Side-chain edits in a minibinder against ribosomal protein bL21

The target was the bacterial large ribosomal subunit protein bL21.

Target sequence: MFAVIKTGGKQYRVATNDVITVEKLEAAAGESVTFPVLLLSGETTLVGAPLVEGASVTAEVVEQTRGEKVIAFKKRRRQNSRRKRGHRQDLTVVRITEIATA

Starting binder sequence: SLAAERAELQRMIRNLIGLLRRINAELAALYRIATPGNHPVNRRIRFLEIWRAAARRFKHTMRQDLADARAEMAEEARHQ

All structures were computed, and every statement about binding is a prediction drawn from a modelled interface, not a measurement.

In round one, the binder edit Ile50→Leu left predicted engagement with the target about steady. Ile50, in the binder's second helix, had rested against target Ala49, whereas leucine found no lasting partner. Binder Phe47 also lost its contact with that alanine, and binder Met12 lost target Phe2. These contacts apparently counted for little here, and the starting design remained the baseline.

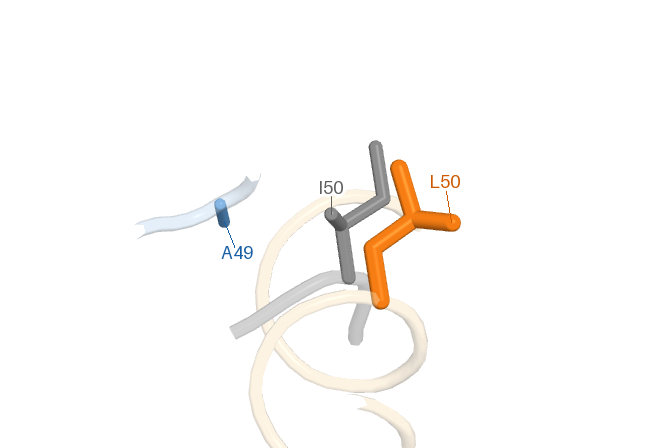
Ile50→Leu beside target Ala49, with the old side chain gray, the new one orange and the target residue blue. Here and below, any dashes link polar atoms that lie close in one sampled model; the discussion ignores those that don't recur across predictions.

Under Ile50→Phe, the modelled interface became weaker. The variant could not be placed reliably on the target, so its contacts were unknown. A rigid aromatic ring may have been too bulky for the spot beside target Ala49, which had tolerated both aliphatic side chains.

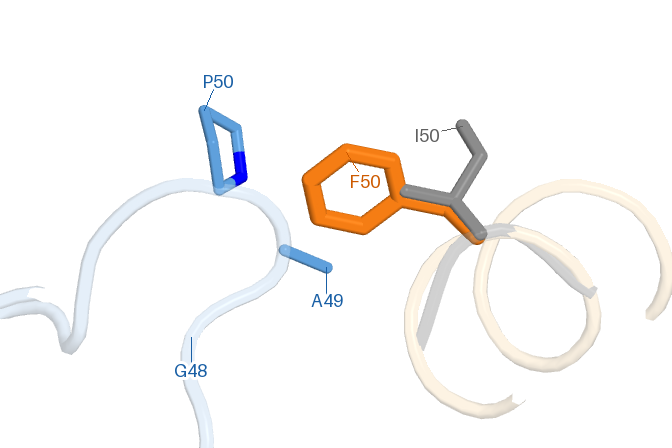
Ile50→Phe laid onto the earlier pose, with target Gly48, Ala49 and Pro50.

According to the prediction, Asp65→Gln bound worse than the baseline. Asp65, farther along the second helix, had formed a salt bridge with target Arg13. Glutamine can make hydrogen bonds but carries no charge, so losing the ion pair was a plausible cause, although no dependable pose emerged to confirm it.

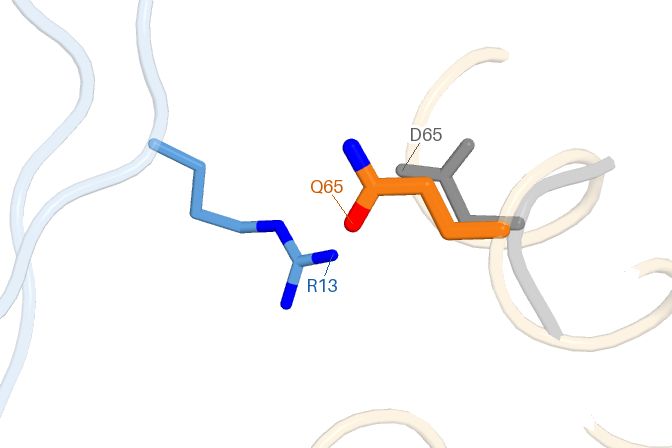
Asp65→Gln laid onto the earlier pose, with target Arg13.

The Trp51→Tyr variant seemed, in the model, to bind less strongly than the baseline. From the second helix, Trp51 had hydrogen-bonded to the backbone of target Val47 and lain against both Val47 and Ala49. The variant's placement was uncertain. Tyrosine holds its polar group in a different place from tryptophan and perhaps could not make the same bond.

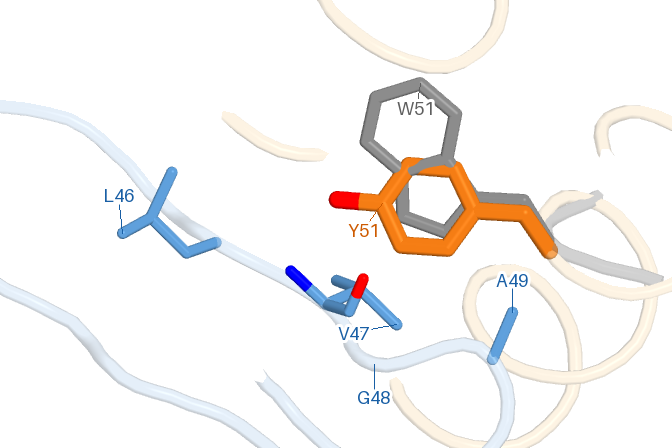
Trp51→Tyr laid onto the earlier pose, with target Leu46, Val47, Gly48 and Ala49.

In round five, Met62→Phe was predicted to perform far better against the target, and it became the baseline. Met62, in the second helix, had touched target Phe2 and Leu39; the new ring met Val4 and Leu39. All three are hydrophobic strand residues, and a broad, rigid ring probably covered this surface more effectively than a flexible methionine.

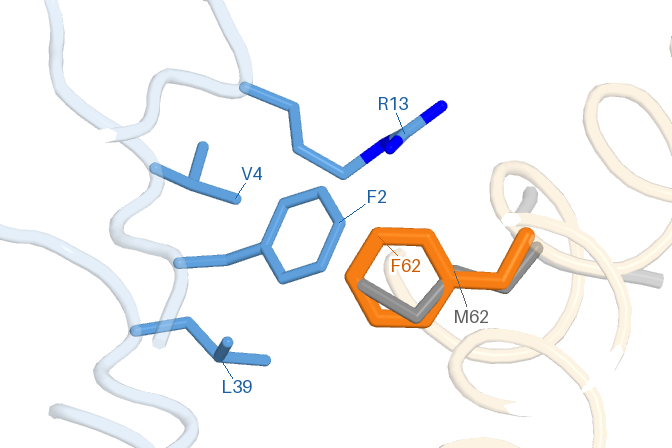
Met62→Phe among target Phe2, Val4, Arg13 and Leu39.

With Phe62→Pro, predicted engagement faded sharply, and no reliable pose was found. Proline removed the ring that had covered target Val4 and Leu39. It also lacks the backbone amide hydrogen that a helix uses, so it may have distorted the binder itself.

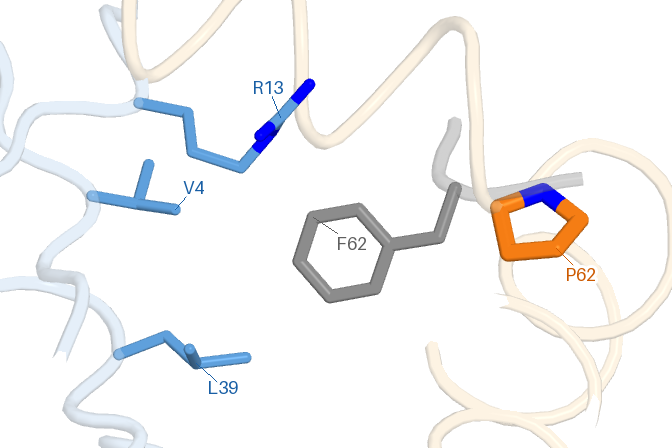
Phe62→Pro laid onto the earlier pose, with target Val4, Arg13 and Leu39.

Under Phe62→Glu, the computed interface became much weaker. The binder's position was again unresolved. Glutamate suits a helix, but burying its charge against target Val4 and Leu39 would be costly, and the nearby target Arg13 apparently offered too little compensation.

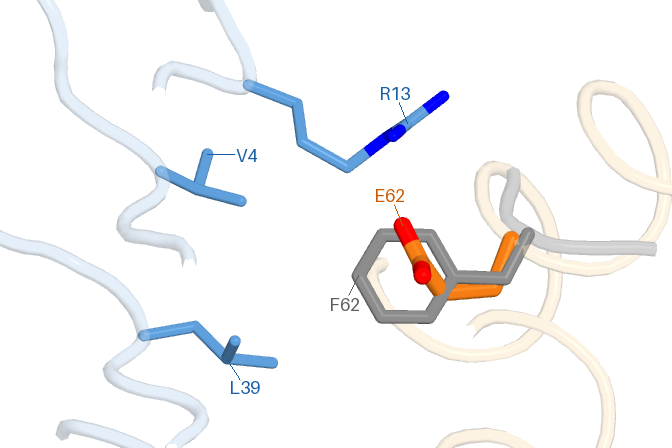
Phe62→Glu laid onto the earlier pose, with target Val4, Arg13 and Leu39.

The prediction for round eight had Trp51→Gln binding better, and the edit joined Phe62 in the baseline. Glutamine kept both the backbone hydrogen bond and the packing at target Val47 while giving up Ala49, and binder Phe62 gained contact with target Arg13. Glutamine and tryptophan both offer a side-chain NH donor, which tyrosine lacks. A well-placed donor may therefore have mattered more here than an aromatic surface.

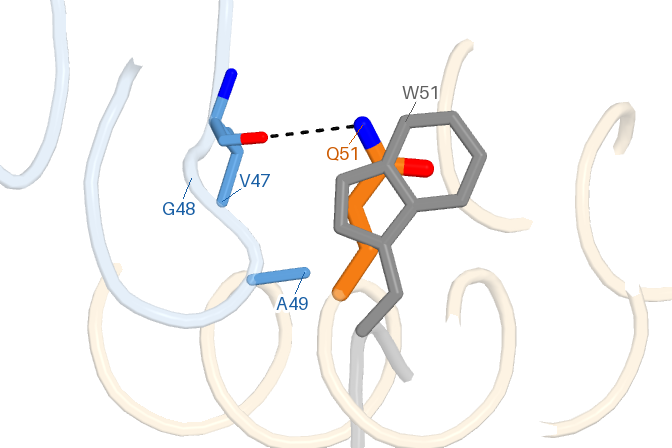
Trp51→Gln beside target Val47, Gly48 and Ala49.

Against the target, Ala54→Ile performed worse than the baseline in the model. Ala54, in the second helix, had only grazed target Val47 and Gly48. Isoleucine reached target Val47 and Pro50, and binder Ile50 also met Pro50, but binder Phe58 lost its hold on Val47. The larger side chain may have gained its contacts at the expense of a more useful one.

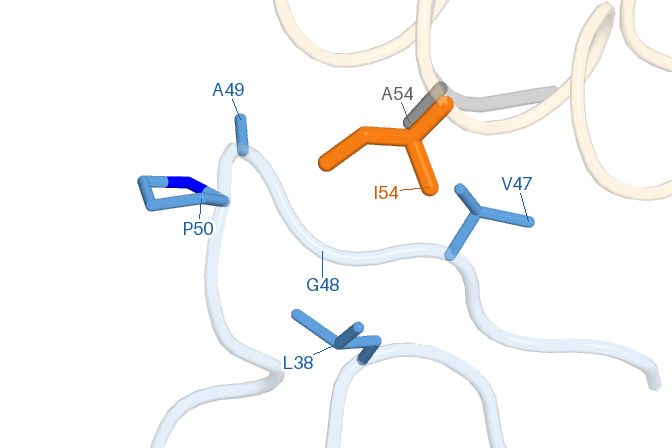
Ala54→Ile with target Leu38, Val47, Gly48, Ala49 and Pro50.

In round ten, Phe62→Ile greatly reduced predicted engagement. In the baseline the ring lay against target Arg13 and Leu39, whereas isoleucine kept no consistent contact, probably because its shorter, branched side chain could not span the gap. A new hydrogen bond from binder Arg11 to the backbone of target Gly42 did not make up the loss.

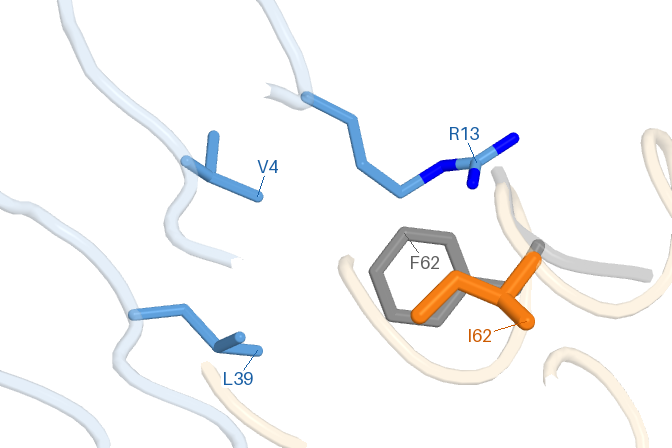
Phe62→Ile near target Val4, Arg13 and Leu39.

Under Phe58→Tyr, the modelled interface became far weaker. Phe58, in the second helix, had nestled among target Val4, Leu38, Leu39 and Val47, and tyrosine retained all but Leu38. That change alone seemed small for so large an effect. The likely further cost was putting a polar hydroxyl into a closely fitted hydrophobic site.

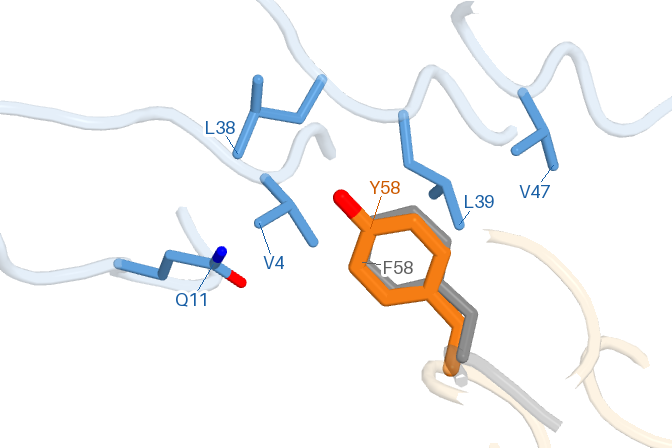
Phe58→Tyr among target Val4, Gln11, Leu38, Leu39 and Val47.

According to the prediction, Asp65→Glu bound about as well as the baseline, and Asp65 was kept. The longer glutamate preserved the salt bridge with target Arg13. Together with the glutamine result, this suggested that negative charge mattered more at this position than exact length.

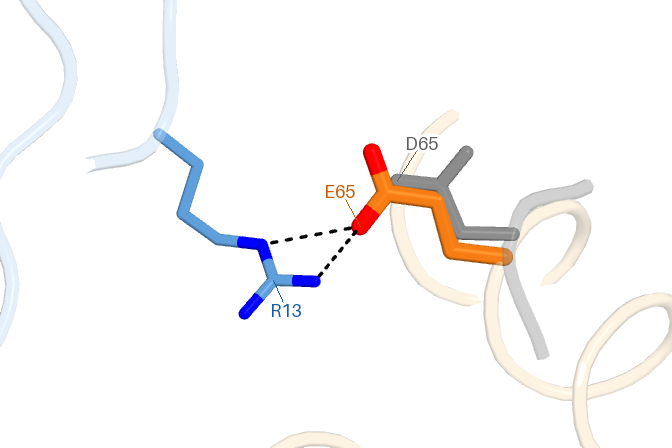
Asp65→Glu opposite target Arg13.

The Phe62→Leu variant appeared in the model to bind far less strongly. Where the ring had pressed against target Arg13 and Leu39, leucine merely brushed Arg13, and the binder shifted on the target. With methionine, isoleucine and leucine all inferior, the site seemed to call for the size and flat shape of a ring as well as hydrophobicity.

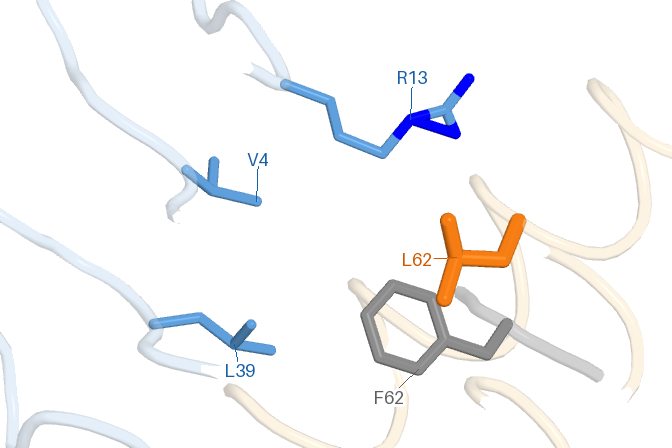
Phe62→Leu near target Val4, Arg13 and Leu39.

In round fourteen, Asn15→Tyr, in the binder's first helix, was predicted to perform on par with the baseline and was not carried forward. A hydrogen bond to target Thr45 gave way to packing against the same residue. Binder Met12, Ile50 and Phe62 also gained contacts with target Thr45, Pro50 and Phe2, respectively. The added packing may simply have balanced the lost bond.

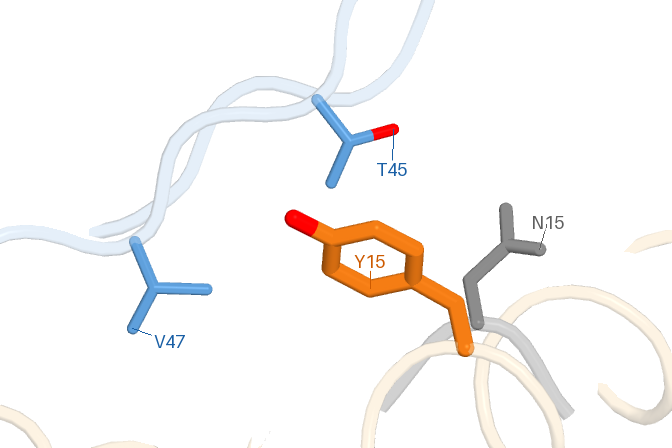
Asn15→Tyr beside target Thr45 and Val47.

With Met12→His, predicted engagement fell steeply. Met12, in the first helix, had leaned on target Ser41; histidine kept that contact, hydrogen-bonded to the serine and reached target Phe2. Binder Arg11 gained a bond to the backbone of target Gly42, while binder Phe62 exchanged target Arg13 for Phe2. These contacts, mostly gains, did not readily explain the result.

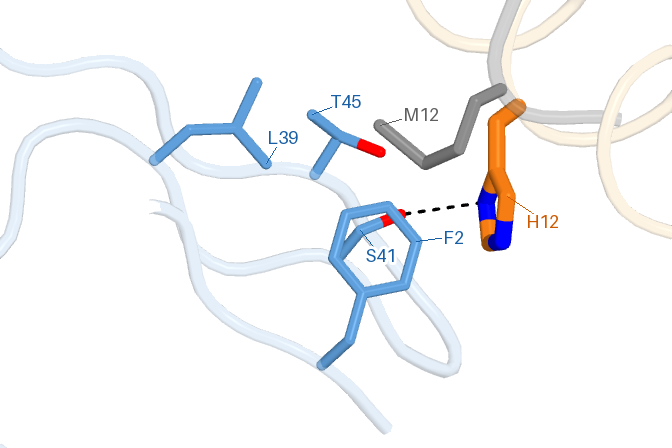
Met12→His among target Phe2, Leu39, Ser41 and Thr45.

Under Ile50→Val, the computed interface became neither clearly stronger nor weaker, so Ile50 stayed. Valine, shorter by one carbon, still touched target Ala49. Like the leucine result, this pointed to a position tolerant of modest aliphatic side chains.

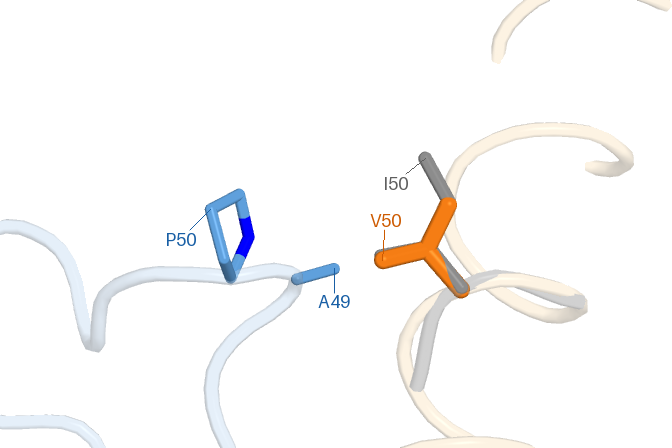
Ile50→Val beside target Ala49 and Pro50.

In round seventeen, Met12→Thr was predicted to bind far better and became the baseline. Threonine retained the packing at target Ser41, added a hydrogen bond to it and touched target Phe2. Along the same helix, binder Glu8 and Asn15 gained hydrogen bonds to the backbones of target Met1 and Glu43, respectively, and binder Leu9 met target Arg13. Histidine had made the same direct contacts with the opposite outcome, so the bond to Ser41 could not be the whole explanation. Threonine's smaller size may have let the helix settle closer to the target.

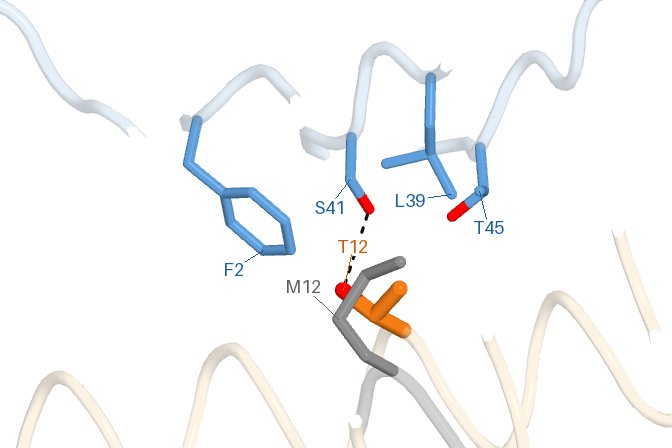
Met12→Thr among target Phe2, Leu39, Ser41 and Thr45.

The best design overall carried Met12→Thr + Trp51→Gln + Met62→Phe. It was predicted to bind far better than the starting design, and its interface was modelled with confidence.

Final binder sequence: SLAAERAELQRTIRNLIGLLRRINAELAALYRIATPGNHPVNRRIRFLEIQRAAARRFKHTFRQDLADARAEMAEEARHQ

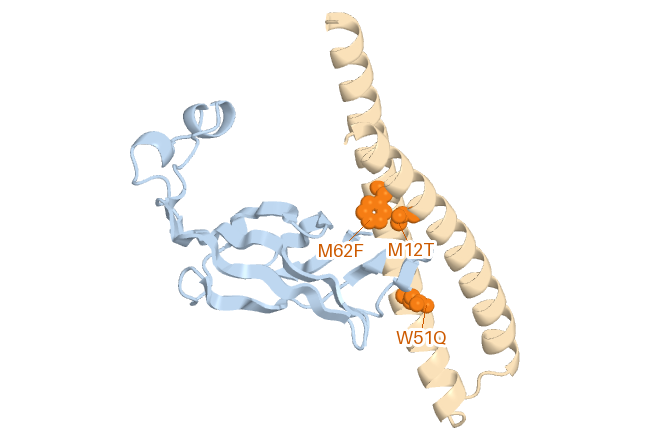
The final complex, with the target pale blue, the binder pale orange, and the edited side chains Thr12, Gln51 and Phe62 as orange spheres.

For this target, the predictions favored two phenylalanines on the binder's second helix, covering the hydrophobic face of the strands. Phe58 lay against target Val4, Leu38, Leu39 and Val47, and Phe62 against target Phe2, Val4, Arg13 and Leu39. Around them, the preferred binder residues were a small polar threonine at position 12 facing target Ser41, a glutamine at 51 bonding to the backbone of target Val47, and an acidic residue at 65, which shared target Arg13 with binder Glu5. Binder position 50 accepted isoleucine, leucine or valine, and position 15 accepted asparagine or tyrosine.

The predictions weighed against aliphatic residues, proline or glutamate at binder position 62, an added hydroxyl at 58 and loss of the charge at 65. They also disfavored histidine at 12, phenylalanine at 50, tyrosine at 51 and isoleucine at 54. Outside the aromatic pair, modest side chains with well-placed polar groups generally fared better than added bulk.